User: The target is a coiled coil domain-containing protein from Pseudomonadota.

Target sequence: MNDNTNASSNGNRNEFIDRMKERLDDLDEKIEELKQKGDKLEGEAKKEYENRLHDLREKRREAKRKLDDVQSASEEKWQQFKDEAEHAWNALGNSFNYFKSHFK

Starting binder sequence: NEEEEKEKLIELLRDFFTMFLDQLKIEKIIAINEYKEEAEEEGEEENVEEIAEEMSEAYDEYIESVRKHKERILEILANQ

In silico complex, binder last:
Amino acid sequence: MNDNTNASSNGNRNEFIDRMKERLDDLDEKIEELKQKGDKLEGEAKKEYENRLHDLREKRREAKRKLDDVQSASEEKWQQFKDEAEHAWNALGNSFNYFKSHFK
Amino acid sequence: NEEEEKEKLIELLRDFFTMFLDQLKIEKIIAINEYKEEAEEEGEEENVEEIAEEMSEAYDEYIESVRKHKERILEILANQ
Repeated sequence: MNDNTNASSNGNRNEFIDRMKERLDDLDEKIEELKQKGDKLEGEAKKEYENRLHDLREKRREAKRKLDDVQSASEEKWQQFKDEAEHAWNALGNSFNYFKSHFK
Repeated sequence: NEEEEKEKLIELLRDFFTMFLDQLKIEKIIAINEYKEEAEEEGEEENVEEIAEEMSEAYDEYIESVRKHKERILEILANQ
């Protein structure tokens, strides 16, 4: 009997990579927001802001190249990595929302 | 090989955490500036520097908690 799960396994890997690409796109949108808000900065704050924004954009480009270069690991290792990464990011999202609520 | 692929995945996740940390540091600069501008516009300049320092400390504490979370998760993944 043939096992029809191969398409499912490749779909999980592609879905994880697509989700990470989506996070990079979200970061691009955040970078544009931060650029807009930083236009009014002056003095030393503006210099620090510009340096950090430049570094963030460079790191984003490097992360994109690494993501494009990722090769599949075994399906079991992909599942474990995906679950831990998603769990970690969900926890960060929750903690960030709580932190932001203190500065309304 | 399998170990090389694991290392690439861990480095990719490290990069994402690092980018989030950098984003937080930028948001810190902007948030403090927006508070100071808002206080000036409203004519409420009493304790502005004290409140800005409290904001700075709160951001730094959160940033450090995220950095520690990053190191713990990366260590867990490296040992799998």

Reply: All structures and effects discussed here are predictions from a structural model, unverified by measurement.

User: Will the target be bound less tightly after the binder mutation L12F?

Reply: Yes, far less tightly, the model predicts. L12, in the binder's first helix, rests against target A63 and L67. Phenylalanine also reaches target M20, L24 and K66, but farther along the helix, binder F20, I26 and I29 each lose a contact. The ring may be too bulky to let the helix settle. The starting design remains the baseline.

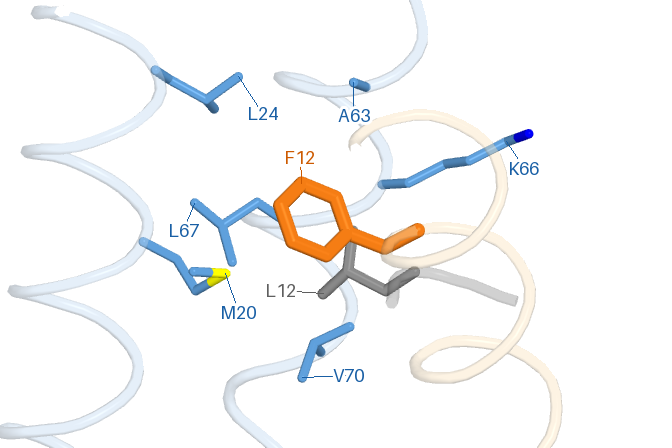
L12F near target M20, L24, A63, K66 and L67, with the old side chain gray, the new one orange and target residues blue. The close-ups each come from a single predicted structure, whose polar contacts are dashed; the description keeps to bonds found in a majority of the models.

User: Predict the direction in which H69Q shifts affinity for the target.

Reply: Upward; affinity likely rises. Histidine and glutamine both touch target L92 from the binder's second helix, and binder K6 gains contact with target W78. Flexible glutamine may fit more easily, though the contacts offer little explanation. This mutant becomes the baseline.

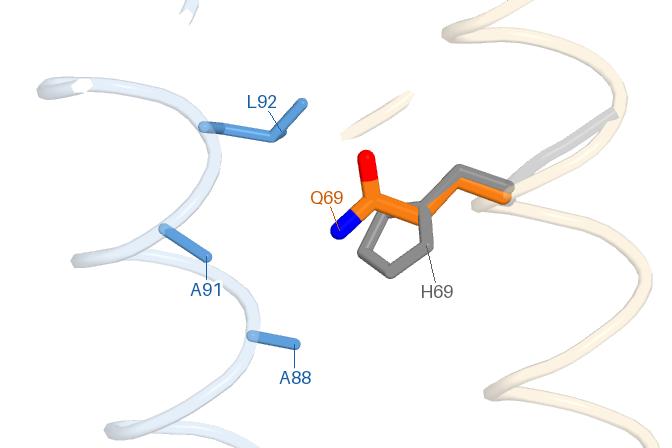
H69Q with target A88, A91 and L92.

User: Is binding to the target diminished in the K8L+E27I mutant?

Reply: Yes, greatly diminished in the prediction. Binder K8 forms a salt bridge with target D69, and binder E27 with target K30. L8 still touches the target and I27 only grazes it, but neither can pair with a charge. The lost bridges probably matter, though their separate costs are unknown. Neither mutation is kept.

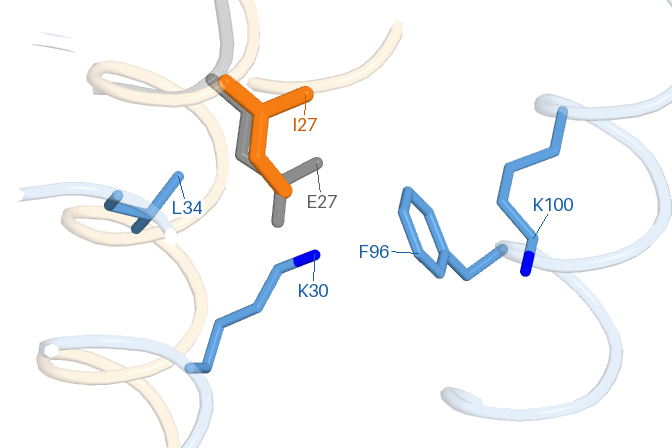
E27I with target K30, L34, F96 and K100.

User: Will the target be bound less tightly after L12S+F17Y?

Reply: Yes, the expected loss is large, and the model cannot place the binder reliably. In the baseline, binder L12 meets target M20, K66 and L67, while binder F17 meets target L92. Serine removes much of a greasy side chain and tyrosine adds a hydroxyl near a hydrophobic surface; either could be responsible. The baseline stands.

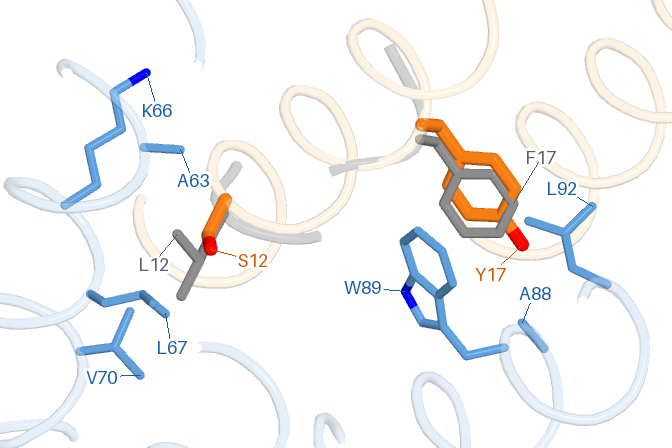
L12S+F17Y with target A63, K66, L67, V70, A88, W89 and L92.

User: Which way does Q69M+L77T shift affinity?

Reply: Downward; affinity likely drops sharply. Methionine keeps glutamine's contact with target L92. Binder L77 lies against target F81 and E84, whereas threonine reaches only F81. A shorter, more polar side chain may cover this patch poorly, but Q69M could also contribute. Both are discarded.

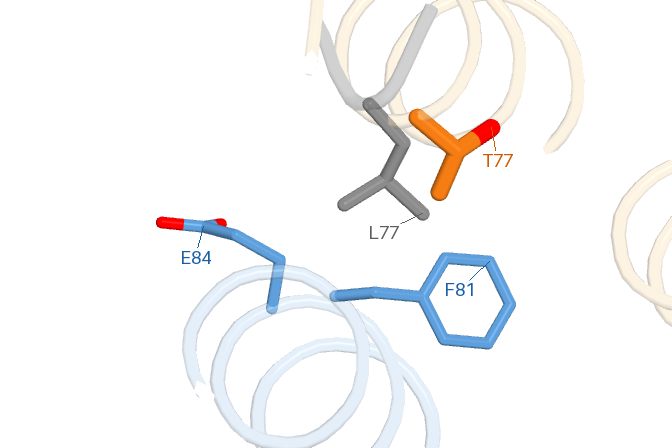
L77T with target F81 and E84.

User: Is binding diminished in the D22L+Q80L mutant?

Reply: No; it is predicted to be enhanced. Binder position 22 trades a salt bridge with target K59 for contact with target D55 and L56, and binder D15 pairs with K59 instead. At the binder's C-terminus, leucine settles against target Q80 and F81, which glutamine only brushes. Both mutations plausibly bury more nonpolar surface, and they enter the baseline together.

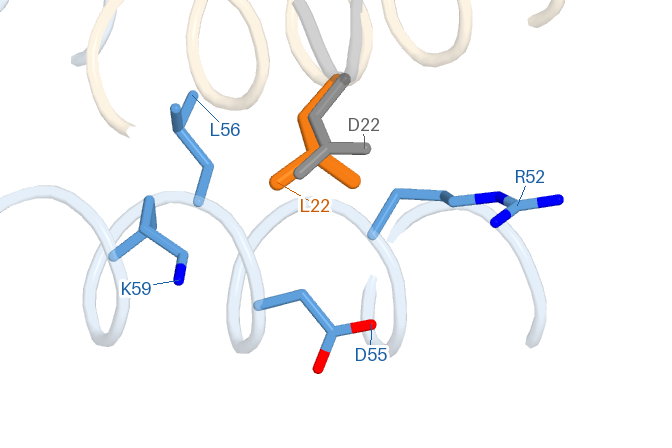
D22L with target R52, D55, L56 and K59.

User: Will the target be bound less tightly after L9A?

Reply: Yes, less tightly, by prediction. Binder L9 sits among target V70, W78 and F81. Alanine still touches the aromatics but no longer reaches V70, probably leaving this hydrophobic pocket underfilled. L9 stays.

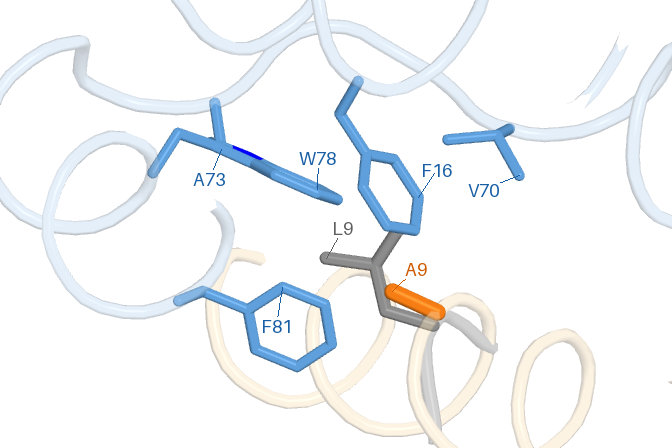
L9A with target F16, V70, A73, W78 and F81.

User: Predict how F16L shifts affinity.

Reply: Downward; affinity likely drops. Binder F16 spans target M20, R23, L24, A63 and W89. Leucine retains only M20 and W89, suggesting that this site needs the breadth of the ring as well as its hydrophobicity. F16 stays.

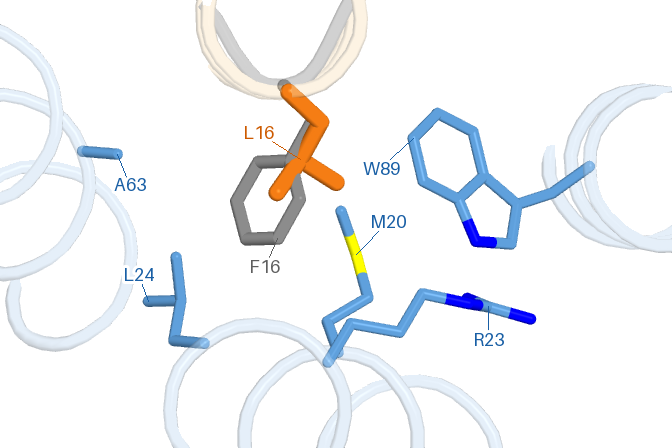
F16L with target M20, R23, L24, A63 and W89.

User: Is binding diminished in the L80R mutant?

Reply: Yes, the model has it diminished. Arginine still touches target Q80 and gains a salt bridge with target E84, but loses leucine's contact with target F81. A charge pair at the chain's end seems to be worth less than covering that aromatic ring. L80 stays.

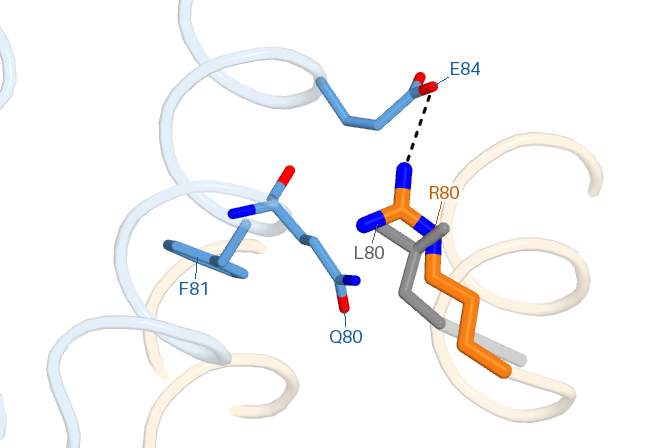
L80R with target Q80, F81 and E84.

User: Will the target be bound less tightly after M19F+E34Y?

Reply: Yes, much less tightly in the model. Binder M19 nestles among target L24, L27, L56, K59, R60 and A63, and phenylalanine meets the same residues. Binder E34 skims target K37, while tyrosine finds no lasting partner. A rigid ring may crowd a pocket that suits flexible methionine, but E34Y could share the blame. Neither is kept.

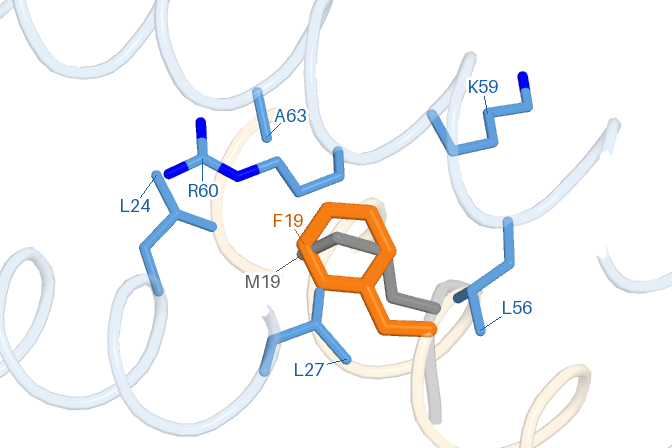
M19F with target L24, L27, L56, K59, R60 and A63.

User: In which direction does E2L+Q69I shift affinity?

Reply: Downward; affinity likely falls. Binder position 2 only brushes the target around K77 before and after, as position 69 does at target L92. These faint contacts explain little, although elsewhere binder K8 loses its salt bridge and binder K6 and I10 lose touch with target W78 and F81. The baseline is unchanged.

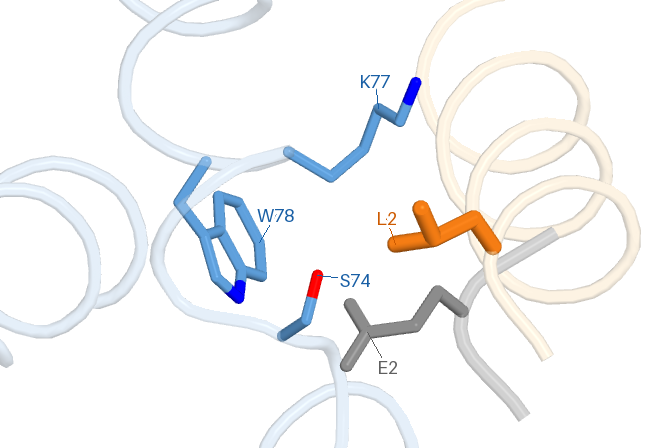
E2L with target S74, K77 and W78.

User: Is binding diminished in the A58L+L77Y mutant?

Reply: Yes, it is computed to be diminished. Leucine at binder position 58 touches target F103, as alanine does. Y77 keeps leucine's contacts with target F81 and E84 and adds hydrogen bonds to the backbone of F81 and A85. However, binder K6, I10 and F16 each lose a contact, so the added bulk of either mutation may displace the first helix. Both are dropped.

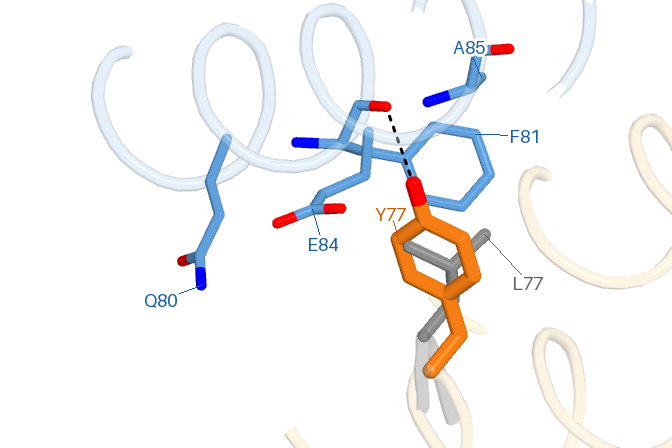
L77Y with target Q80, F81, E84 and A85.

User: Will the target be bound less tightly after E2S+Y62E?

Reply: Yes, weaker binding is predicted. S2 gains a hydrogen bond to target K77, which glutamate only grazes. Binder Y62 lies against target S95, F96 and F99, hydrogen bonding to S95 and the F96 backbone. Glutamate keeps the S95 bond and the aromatic neighbors but loses the backbone bond. A charge probably suits this aromatic patch poorly, though its effect is not isolated. The baseline holds.

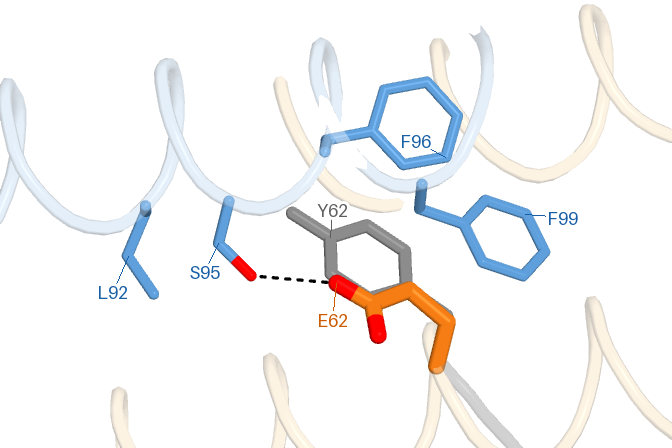
Y62E with target L92, S95, F96 and F99.

User: Predict the direction in which I10V+I29V shifts affinity.

Reply: Neither direction; affinity is likely about unchanged. Binder position 10 still touches target F81, and position 29 keeps target L41, A45 and E48 while losing Y49. Trimming a methyl group from each seems tolerable, but with no clear gain, both isoleucines stay.

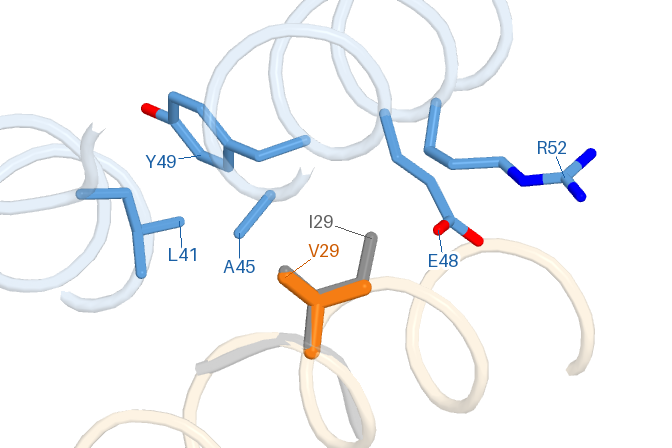
I29V with target L41, A45, E48, Y49 and R52.

User: Is binding diminished in the E5I+F16R mutant?

Reply: Yes, severely, according to the model. I5 rests against target A73 and W78, closer contact than glutamate makes. R16 loses phenylalanine's contacts with target L24 and A63 and brings a positive charge near target R23. Repulsion and poorer filling are plausible causes, consistent with F16L, though E5I is not tested alone. Neither is kept.

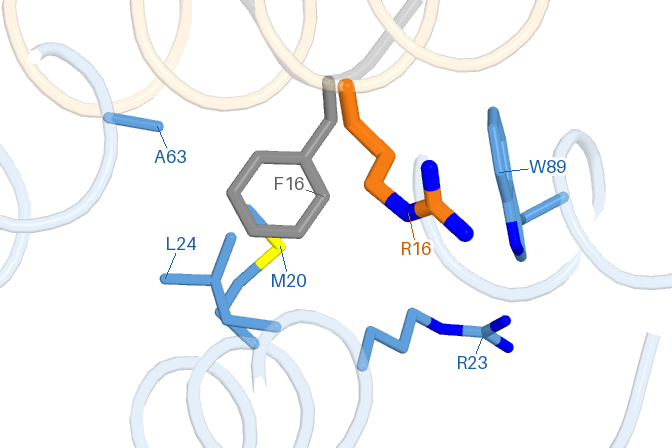
F16R with target M20, R23, L24, A63 and W89.

User: Will the target be bound less tightly after L13I+E45L?

Reply: No, more tightly, the model predicts. Binder position 13 touches target F81 and A85 with either side chain, and position 45, in a binder loop, has no persistent target contact either way. Binder F17 gains target W89 and binder I76 gains target E84, while binder F16 and L77 each lose a contact. The fit may shift subtly, but the contacts do not show which mutation helps. Both join the baseline.

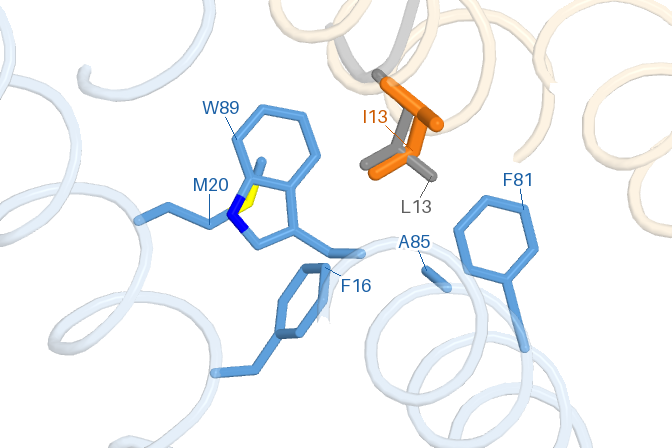
L13I with target F16, M20, F81, A85 and W89.

User: Which design is best overall?

Reply: The one carrying L13I+D22L+E45L+H69Q+Q80L, which is predicted to bind far better than the starting design, with a confidently modelled interface.

Final binder sequence: NEEEEKEKLIELIRDFFTMFLLQLKIEKIIAINEYKEEAEEEGELENVEEIAEEMSEAYDEYIESVRKQKERILEILANL

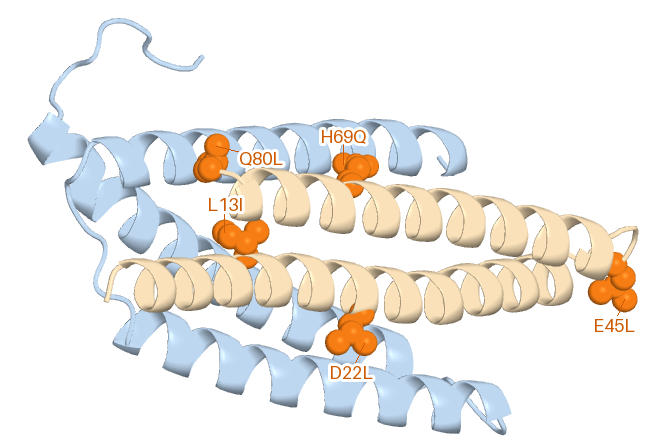
The whole final complex, with the target pale blue, the binder pale orange and side chains that differ from the start as orange spheres.

User: What does this target want from a binder?

Reply: The predictions favor a closely fitted hydrophobic stripe along the binder's first helix. That means leucine at 9 against target V70, W78 and F81, leucine at 12 against target A63 and L67, and phenylalanine at 16 between target M20, L24 and W89. Paired mutations also point, less certainly, to isoleucine at 13, flexible methionine at 19 and leucine at 22. Binder F17, F20 and I26 continue the stripe, though none is tested alone.

Beyond that helix, the predictions favor glutamine over histidine at binder position 69 and leucine at 80 against target F81, and probably Y62 against target F96 and F99 and L77 beside target F81. At the edges, binder K8, D15 and E27 supply salt bridges to target D69, K59 and K66, and K30, respectively.

The predictions disfavor shrinking binder L9 or F16, placing a ring at 12, and trading L80's hydrophobic contact for a salt bridge. Paired mutants add cautions against charges at 16 or 62, a ring at 19, and removing the charges at 8 and 27 together. Here a side chain's fit appears to matter more than how many neighbors it touches.